# Minibinder design against an aspartate/glutamate racemase family protein

The target is an aspartate/glutamate racemase family protein from Polaribacter.

Target sequence: MLDKLMAEAGENLADAGATCILICANTMHLCIDAVKKVVNIPVIHIAEATSNSILEKNIKKVALLGTKYTMEKDFFIDILTSFGIETIIPEQEERDLIHNVIYNELASGIIDSISKEKYLIIIDKLIKSGAEGIILGCTEIPLLIQQRDVSVPVFDTTKIHANAAFELVK

Starting binder: VTRRIPIIAPSVDPRDEARLSPAARRALRRAERQRERTLDDLAALLDRHGLPYTIRRARVRPREADGGIELAIQVAYVDVPQ

Structure prediction before any mutation:
């Protein structure tokens, strides 16, 4: 079972002297408790690292952007909720637009100013709905949307995840 | 003392990849890209702060398979000397 595989891997990595463990992928994040039970080193979940970053700015309500899987499945939102952070997502048609731009444009390196304008309209609606920060929940969206484009803090989950590990080794 | 940072993601034996649904295959490829982007971002932080490091990649397989599709763990190790 995946829990057993993850716990054994975590234990072996800790025994080999890992300072921390970074877990990528939704299916492995579901097994994070099994890993935490067998190691005493930090296990850095991308959503937990993101949650900590949000709380450091005293933000309690955020909007989540990403692929449809990320925005619509519970794993990321459940972790944010467990940290006391309220999460809103775009409406269904807006989620489809965000998703399609990721797959059809950004994944191929296409940066389209019309697509950027559409993203900014969606972000503005989320801010008007009370979002105090915007989570960029995939690696592609930061190619299109940057902090200077948004009036509230932007949380680039991949950079936050990497920075959490960097803070442990610097 | 070397600080060791494994960045892990799921993988599957290349022989089994064709047996996956399109959705499962996409999920695994995204996990690999996420691991690689996380690795790139960590390396950029280390570079910016002048910290030397090495990178090594490996795949950890389960000890025993039960005849179905075999999950494994792909690992990128970032080692930072003190």
């Amino acid at each position: 079972m995946l829990d057993k595989l993850m716990a054994e891997a975590g234990e072996n990595l800790a025994d080999a002297g890992a300072t921390c463990i970074l877990i990528c992928a939704n299916t492995m994040h579901l097994c994070i408790d099994a890993v935490k039970k067998v190691v005493n080193i930090p296990v850095i979940h991308i959503a937990e690292a993101t949650s900590n970053s949000i709380l450091e700015k005293n933000i309690k309500k955020v909007a989540l952007l990403g692929t449809k899987y990320t925005m619509e499945k519970d794993f990321f939102i459940d972790i944010l909720t467990s940290f006391g952070i309220e999460t809103i997502i775009p409406e269904q048609e807006e989620r489809d637009l965000i998703h399609n731009v990721i797959y059809n444009e950004l994944a191929s390196g296409i940066i389209d100013s019309i697509s950027k304008e559409k993203y900014l309209i969606i972000i503005d609606k989320l801010i008007k709905s009370g979002a105090e920060g915007i989570i960029l929940g995939c690696t592609e969206i930061p190619l299109l949307i940057q902090q200077r484009d948004v009036s509230v803090p932007v949380f680039d989950t991949t950079k936050i995840h990497a920075n959490a590990a960097f803070e442990l080794v610097k | 003392v070397t600080r060791r940072i494994p960045i892990i993601a799921p993988s599957v034996d290349p022989r089994d990849e064709a047996r996956l649904s399109p959705a499962a295959r996409r999920a695994l490829r995204r996990a690999e890209r996420q691991r690689e982007r996380t690795l790139d971002d960590l390396a950029a932080l280390l570079d910016r702060h002048g910290l030397p490091y090495t990178i090594r990649r490996a795949r950890v397989r389960p000890r025993e398979a039960d005849g179905g599709i075999e999950l494994a763990i792909q690992v990128a190790y970032v080692d930072v000397p003190q």

All structures and outcomes here come from computational prediction rather than measurement, and real binding may differ.

## The first strand and its neighbours

Per the model, the binder mutations P6Y and R35M in trial 1 probably leave recognition of the target intact. Unlike proline, tyrosine has a backbone NH, and position 6 gains a backbone hydrogen bond to target C20 while losing contact with target I21. M35 lies against target C24, as the arginine did. Elsewhere, binder R63 loses its salt bridge to target E8, so gains and losses may cancel. The starting design stays.

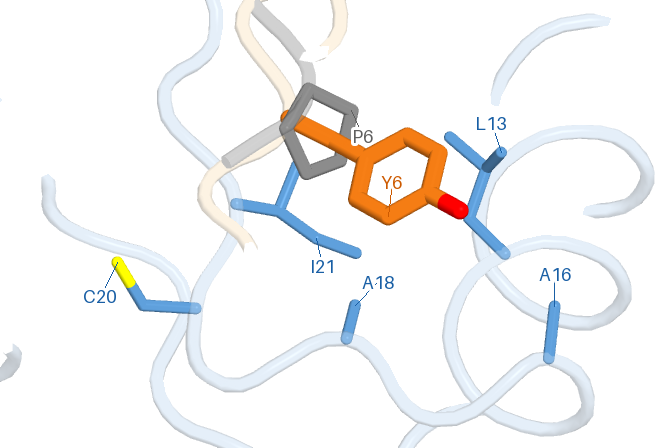
P6Y near target L13, A16, A18, C20 and I21, with the old side chain in gray, the new one in orange and target residues in blue. Throughout, dashed lines are the polar contacts of just the one model drawn; a bond that most other predictions lack is treated as absent in the text.

With P6M and A65F in place in trial 2, the binder is predicted to outperform the starting design. Its M6 also bonds to the backbone of target C20, and the flexible side chain lies across target L13, A16 and A18. Position 65 has no lasting contact before or after. Position 6 is the likelier contributor, but neither mutation is tested alone, and tyrosine made the same bond without an overall gain. Both are carried forward.

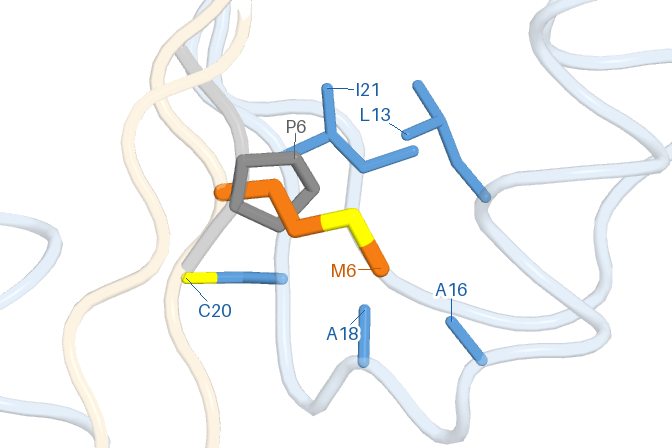
P6M with target L13, A16, A18, C20 and I21.

With I8F and P10F in trial 3, predicted binding comes out weaker than for the best design so far. F8 keeps the isoleucine's contacts with target L13, I21 and I23 and adds target M6. F10 leaves target A25 and reaches target L2, L5 and M6, still touching M28. Two rings may crowd this hydrophobic patch despite covering more of it. The pair is dropped.

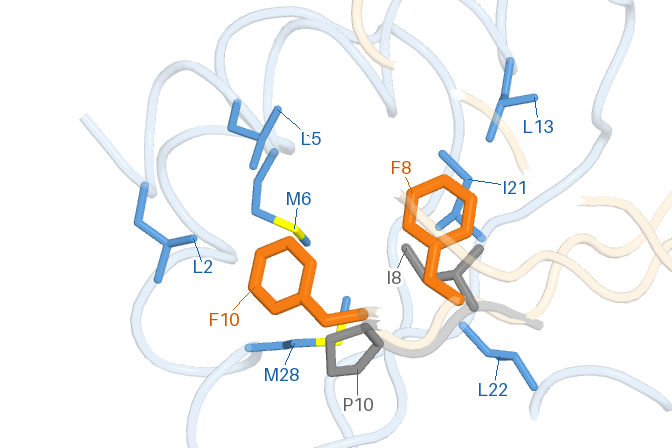
I8F and P10F among target L2, L5, M6, L13, I21, L22 and M28.

From what the model says, R61A in trial 4 likely has no effect on binding. The arginine, on the binder's second strand, only grazes target N12, and the alanine only grazes target L5 and N12. The long charged side chain seems to contribute little, and the best design so far is unchanged.

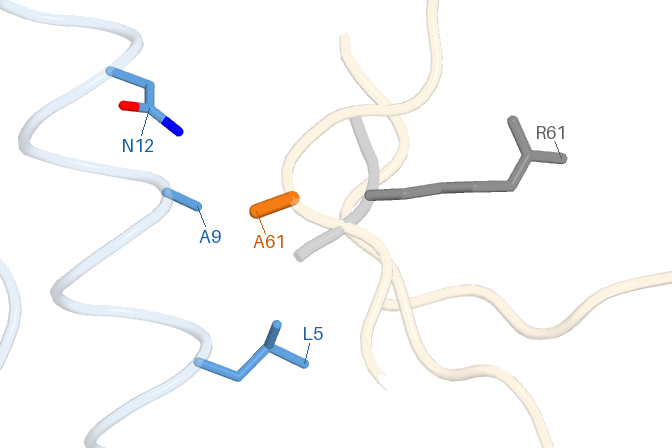
R61A beside target L5, A9 and N12.

Relative to the best design so far, the trial 5 variant with I5W, M6F and R35V is predicted to bind much worse. W5 adds target L22 and F166 to the isoleucine's contacts and hydrogen-bonds to the backbone of target A165. F6 loses target A16, while V35 still meets target C24. Nearby, binder R4 loses target A18 and binder I8 loses target L13. Adjacent bulky rings may disturb how the strand sits, though no single mutation can be blamed. None is kept.

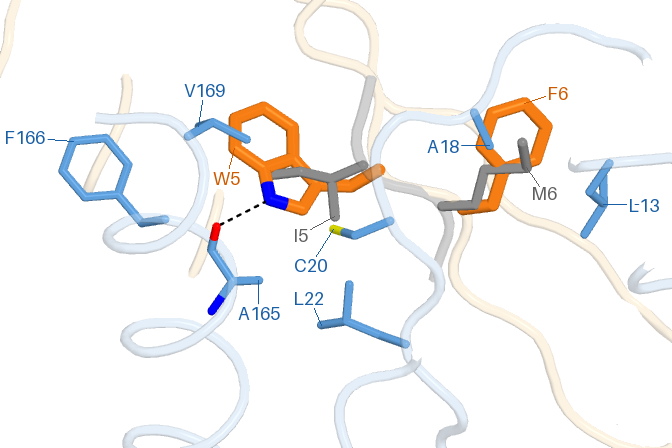
M6F and I5W with target L13, A18, C20, L22, A165, F166 and V169.

Trial 6 combines P10A, T38S and L71A, and the predicted verdict is an impaired binder. All three shrink a side chain. A10 keeps target M28 but loses A25. S38, in the binder's second helix, only skims target A162, where threonine rested. A71, on the third strand, loses target L2 and hardly reaches L5. The loss of nonpolar contact plausibly explains the result, and the variant is discarded.

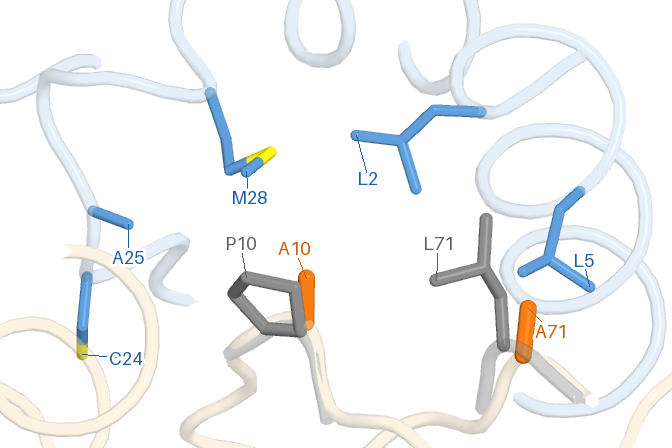
P10A and L71A with target L2, L5, C24, A25 and M28.

Per the model, M6A, I7L and R61A in trial 7 probably enhance recognition of the target. A6 gives up target A16 and A18 but retains L13 and the backbone bonds to target C20 and L22. L7 touches target C24 as well as L22, and A61 has no persistent contact. Since R61A alone was neutral, the gain probably arises on the first strand, where a smaller residue at 6 and a differently branched one at 7 may fit better. All three are carried forward.

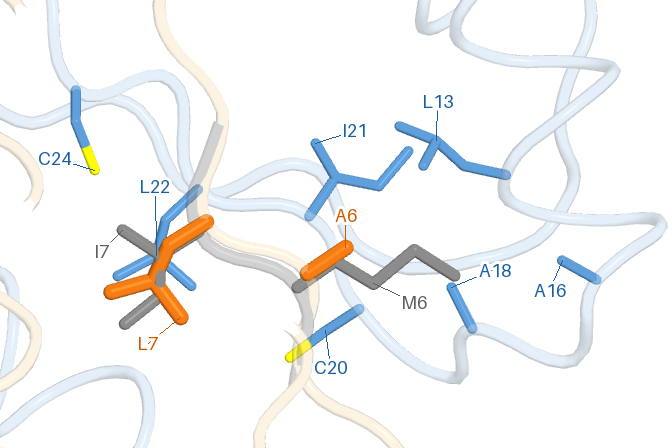
M6A and I7L with target L13, A16, A18, C20, I21, L22 and C24.

## The edges of the sheet and the helix face

With L71W and Y77V in place in trial 8, the binder is expected to underperform the best design so far. Both sit on its third strand. W71 contacts target L2 instead of L5, and V77 scarcely reaches target L13, which the tyrosine covered. Weaker cover of those two target leucines may be the cost. Neither mutation is kept.

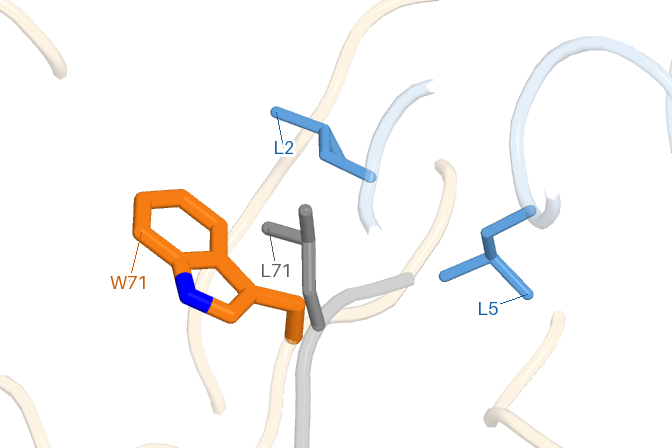
L71W next to target L2 and L5.

With R3E in trial 9, computed binding comes out about equal to that of the best design so far. Near the start of the first strand, the arginine hydrogen-bonds to the backbone of target L168, whereas glutamate bonds to target T19. Both lie against target V169. Trading one hydrogen bond for another may explain why the charge reversal is tolerated. R3 stays.

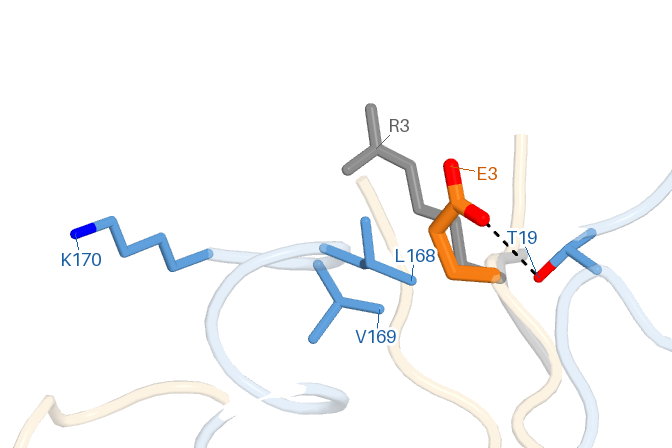
R3E with target T19, L168, V169 and K170.

From what the model says, D41F and L51I in trial 10 likely make no difference to binding. On the second helix, F41 keeps the aspartate's contact with target K159 and adds T158. In the following loop, I51 touches target F166 as well as K170. The added nonpolar contact may merely offset the loss of a negative charge near target K159. The pair is not adopted.

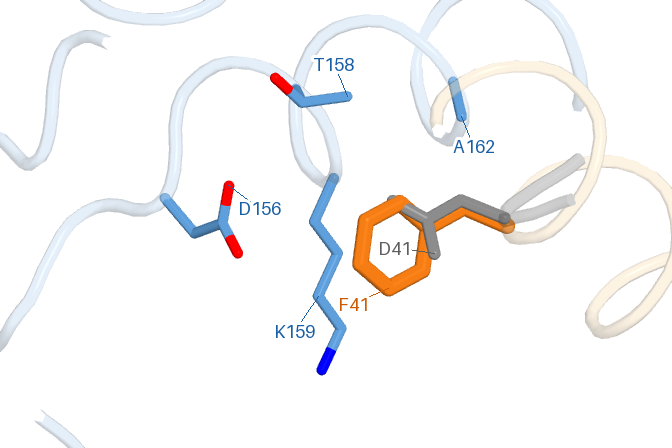
D41F with target D156, T158, K159 and A162.

## The strand pairing and its flanks

Relative to the best design so far, the trial 11 variant with A6T and Y77R is expected to bind far worse. The binder settles in a different position. T6 loses the alanine's contact with target L13 and its backbone bonds to target C20 and L22, while R77 meets target T19 instead of L13. A branched polar residue and a charged one may both suit that leucine poorly, but their effects cannot be separated. Both are dropped.

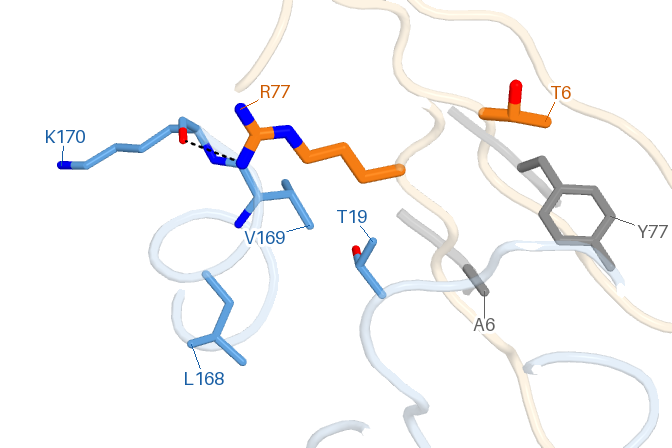
Y77R and A6T, with the old binder laid onto the new pose and target T19, L168, V169 and K170 drawn.

Trial 12 introduces L7I, A58E and I69F, and the predicted verdict is a severely impaired binder. The binder again moves on the target, and position 7 loses target L22 and C24. F69 lands on target A16, G17 and A18, where the isoleucine had no contact, while binder R4 loses its hold on A16 and G17. Position 58 stays off the interface. Earlier designs held the usual arrangement with I7, so the new ring may be favoring a competing one. The variant is discarded.

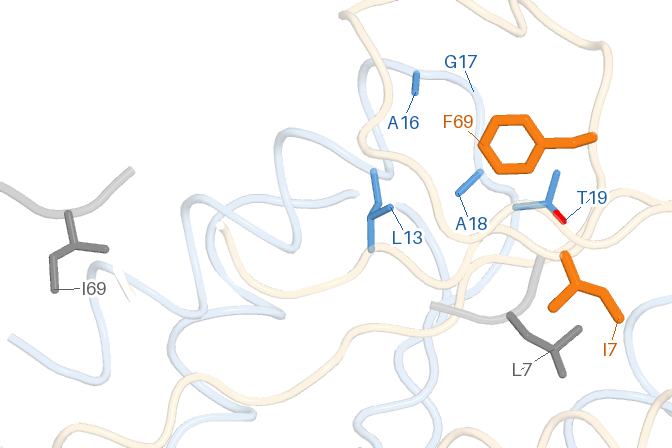
I69F and L7I, with the old binder laid onto the new pose and target L13, A16, G17, A18 and T19 drawn.

Per the model, L7I, R35M and L51P in trial 13 probably impair recognition of the target. I7 keeps target L22 but loses C24, and P51 no longer reaches target K170. M35 preserves the contact with target C24. R35M was part of a neutral pair earlier, which points tentatively to the losses at binder positions 7 and 51. None is carried forward.

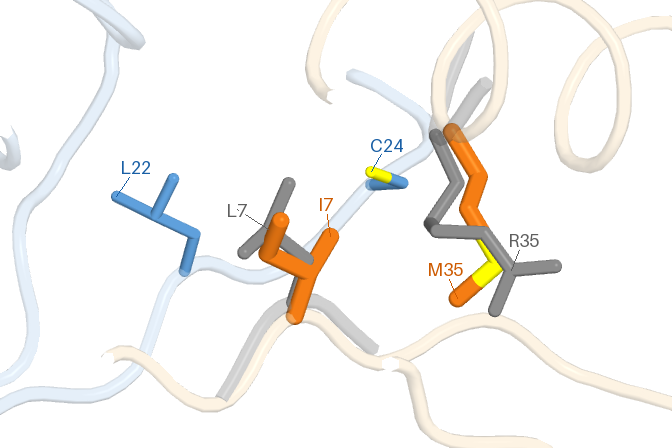
L7I and R35M with target L22 and C24.

With R4H, R33A and L42Y in place in trial 14, the binder is predicted to fall short of the best design so far. R4 hydrogen-bonds to target A16, T19 and C20 and lies along G17 and A18, whereas H4 only brushes T19 and C20. On the helix, A33 forfeits a salt bridge to target E140, and Y42 adds target A162 to A165 and F166. The lost polar interactions plausibly outweigh that addition, and the mutations are dropped.

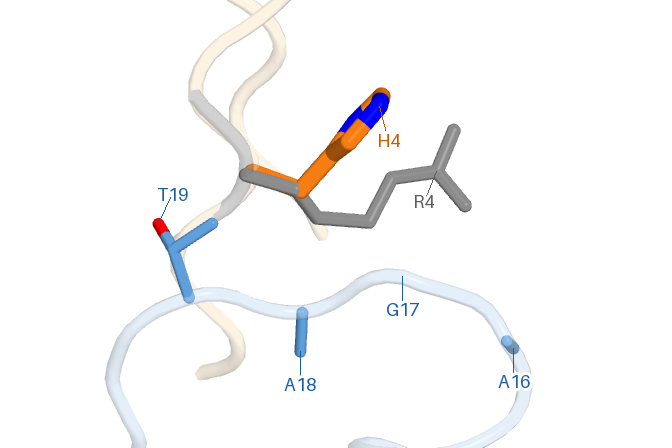
R4H with target A16, G17, A18 and T19.

## The second helix, second strand and central pairing

With R26Y in trial 15, modelled binding comes out about the same as for the best design so far. Both side chains at this helix position rest against target Y103, and the tyrosine also hydrogen-bonds to its backbone. An exposed bond may gain little over bonding to water. R26 stays.

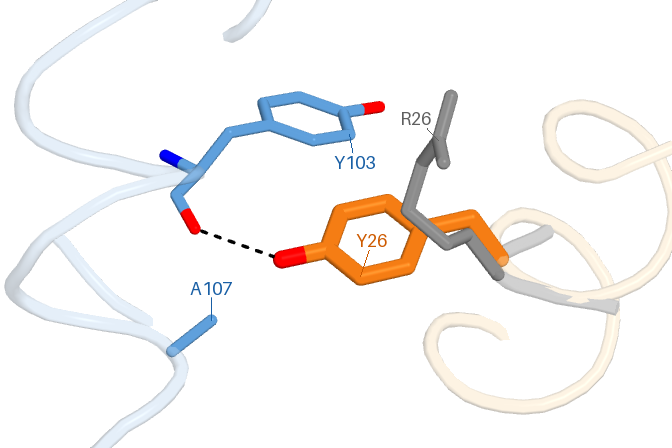
R26Y beside target Y103 and A107.

From what the model says, P62A in trial 16 likely enhances binding. The proline contacts target L5 and E8, while alanine only just reaches L5, so direct contacts do not explain the gain. Nearby, however, binder V60 gains a backbone hydrogen bond to target N12 and a contact with L13, and binder A6 reaches target I21. Removing the rigid proline may let the second strand settle against the target's first helix. The mutation is carried forward.

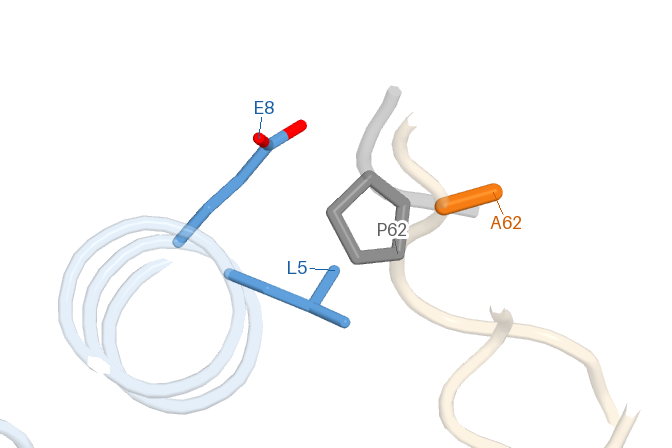
P62A next to target L5 and E8.

Relative to the best design so far, the trial 17 variant with I5F and R30W is predicted to bind worse. F5 keeps target C20, A165 and V169 and adds L22. W30 touches target I102, C138 and E140, but gives up the arginine's salt bridge to E140 and its contact with target Y103. The lost charge pair, crowding at position 5, or both could be responsible. Neither mutation is kept.

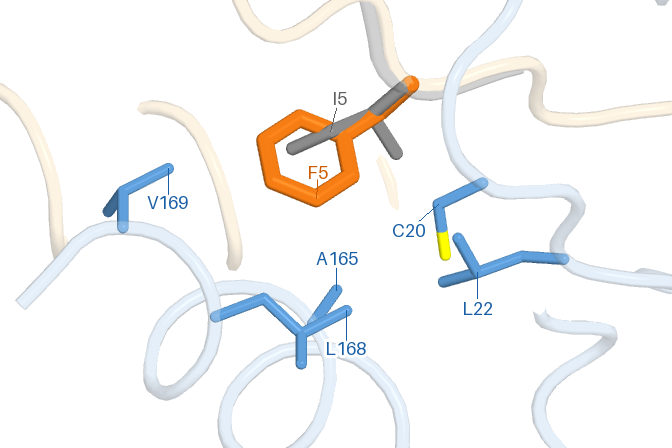
I5F with target C20, L22, A165, L168 and V169.

## The resulting interface

The best design overall comes from trial 16 and differs from the start by P6A, I7L, R61A, P62A and A65F. It is predicted to bind far better than the starting design, and its modelled interface is confident.

Final binder: VTRRIALIAPSVDPRDEARLSPAARRALRRAERQRERTLDDLAALLDRHGLPYTIRRARVAAREFDGGIELAIQVAYVDVPQ

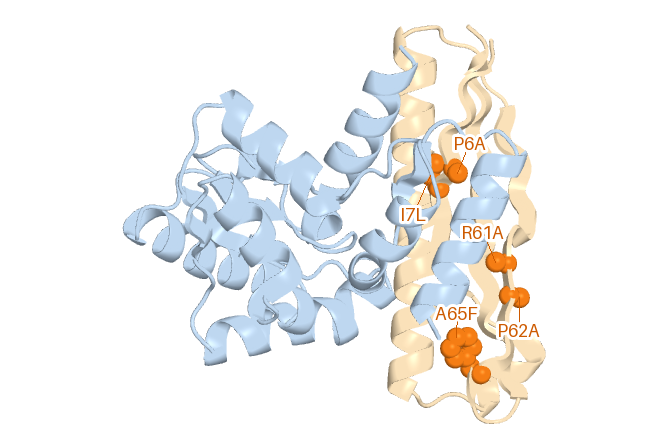
The whole final complex, with the target in pale blue, the binder in pale orange and side chains that differ from the start as orange spheres.

The predictions favor a first strand, binder residues 4 to 8, that pairs through its backbone with target T19 to C24. Its preferred side chains are modest and nonpolar: I5 against target C20, A165 and V169, A6 against L13 and I21, L7 against C24, and I8 against L13, I21 and I23. Binder R4 holds the neighbouring target loop, and P10 covers target M28.

On the binder's second helix, the predictions favor keeping R30 and R33 opposite target E140. Binder R37 pairs with target D156, T38 meets target A162, and L42, L45, L46 and H49 gather around target F166, joined by loop residue L51. Along the target's first helix, they favor alanine over proline at binder position 62, with binder V60, L71, I73 and Y77 covering target L5, A9 and L13. Binder positions 3, 26 and 61 tolerate the substitutions tried.

The changes to avoid were all tested in combinations, so individual blame is uncertain. They include aromatic rings at binder positions 5, 8, 10 and 69, replacing the arginines at 4, 30 or 33, shortening the side chains at 38, 71 or 77, and putting polar or charged replacements against target L13. Overall, the predictions favor preserving the strand pairing and salt bridges over adding bulk.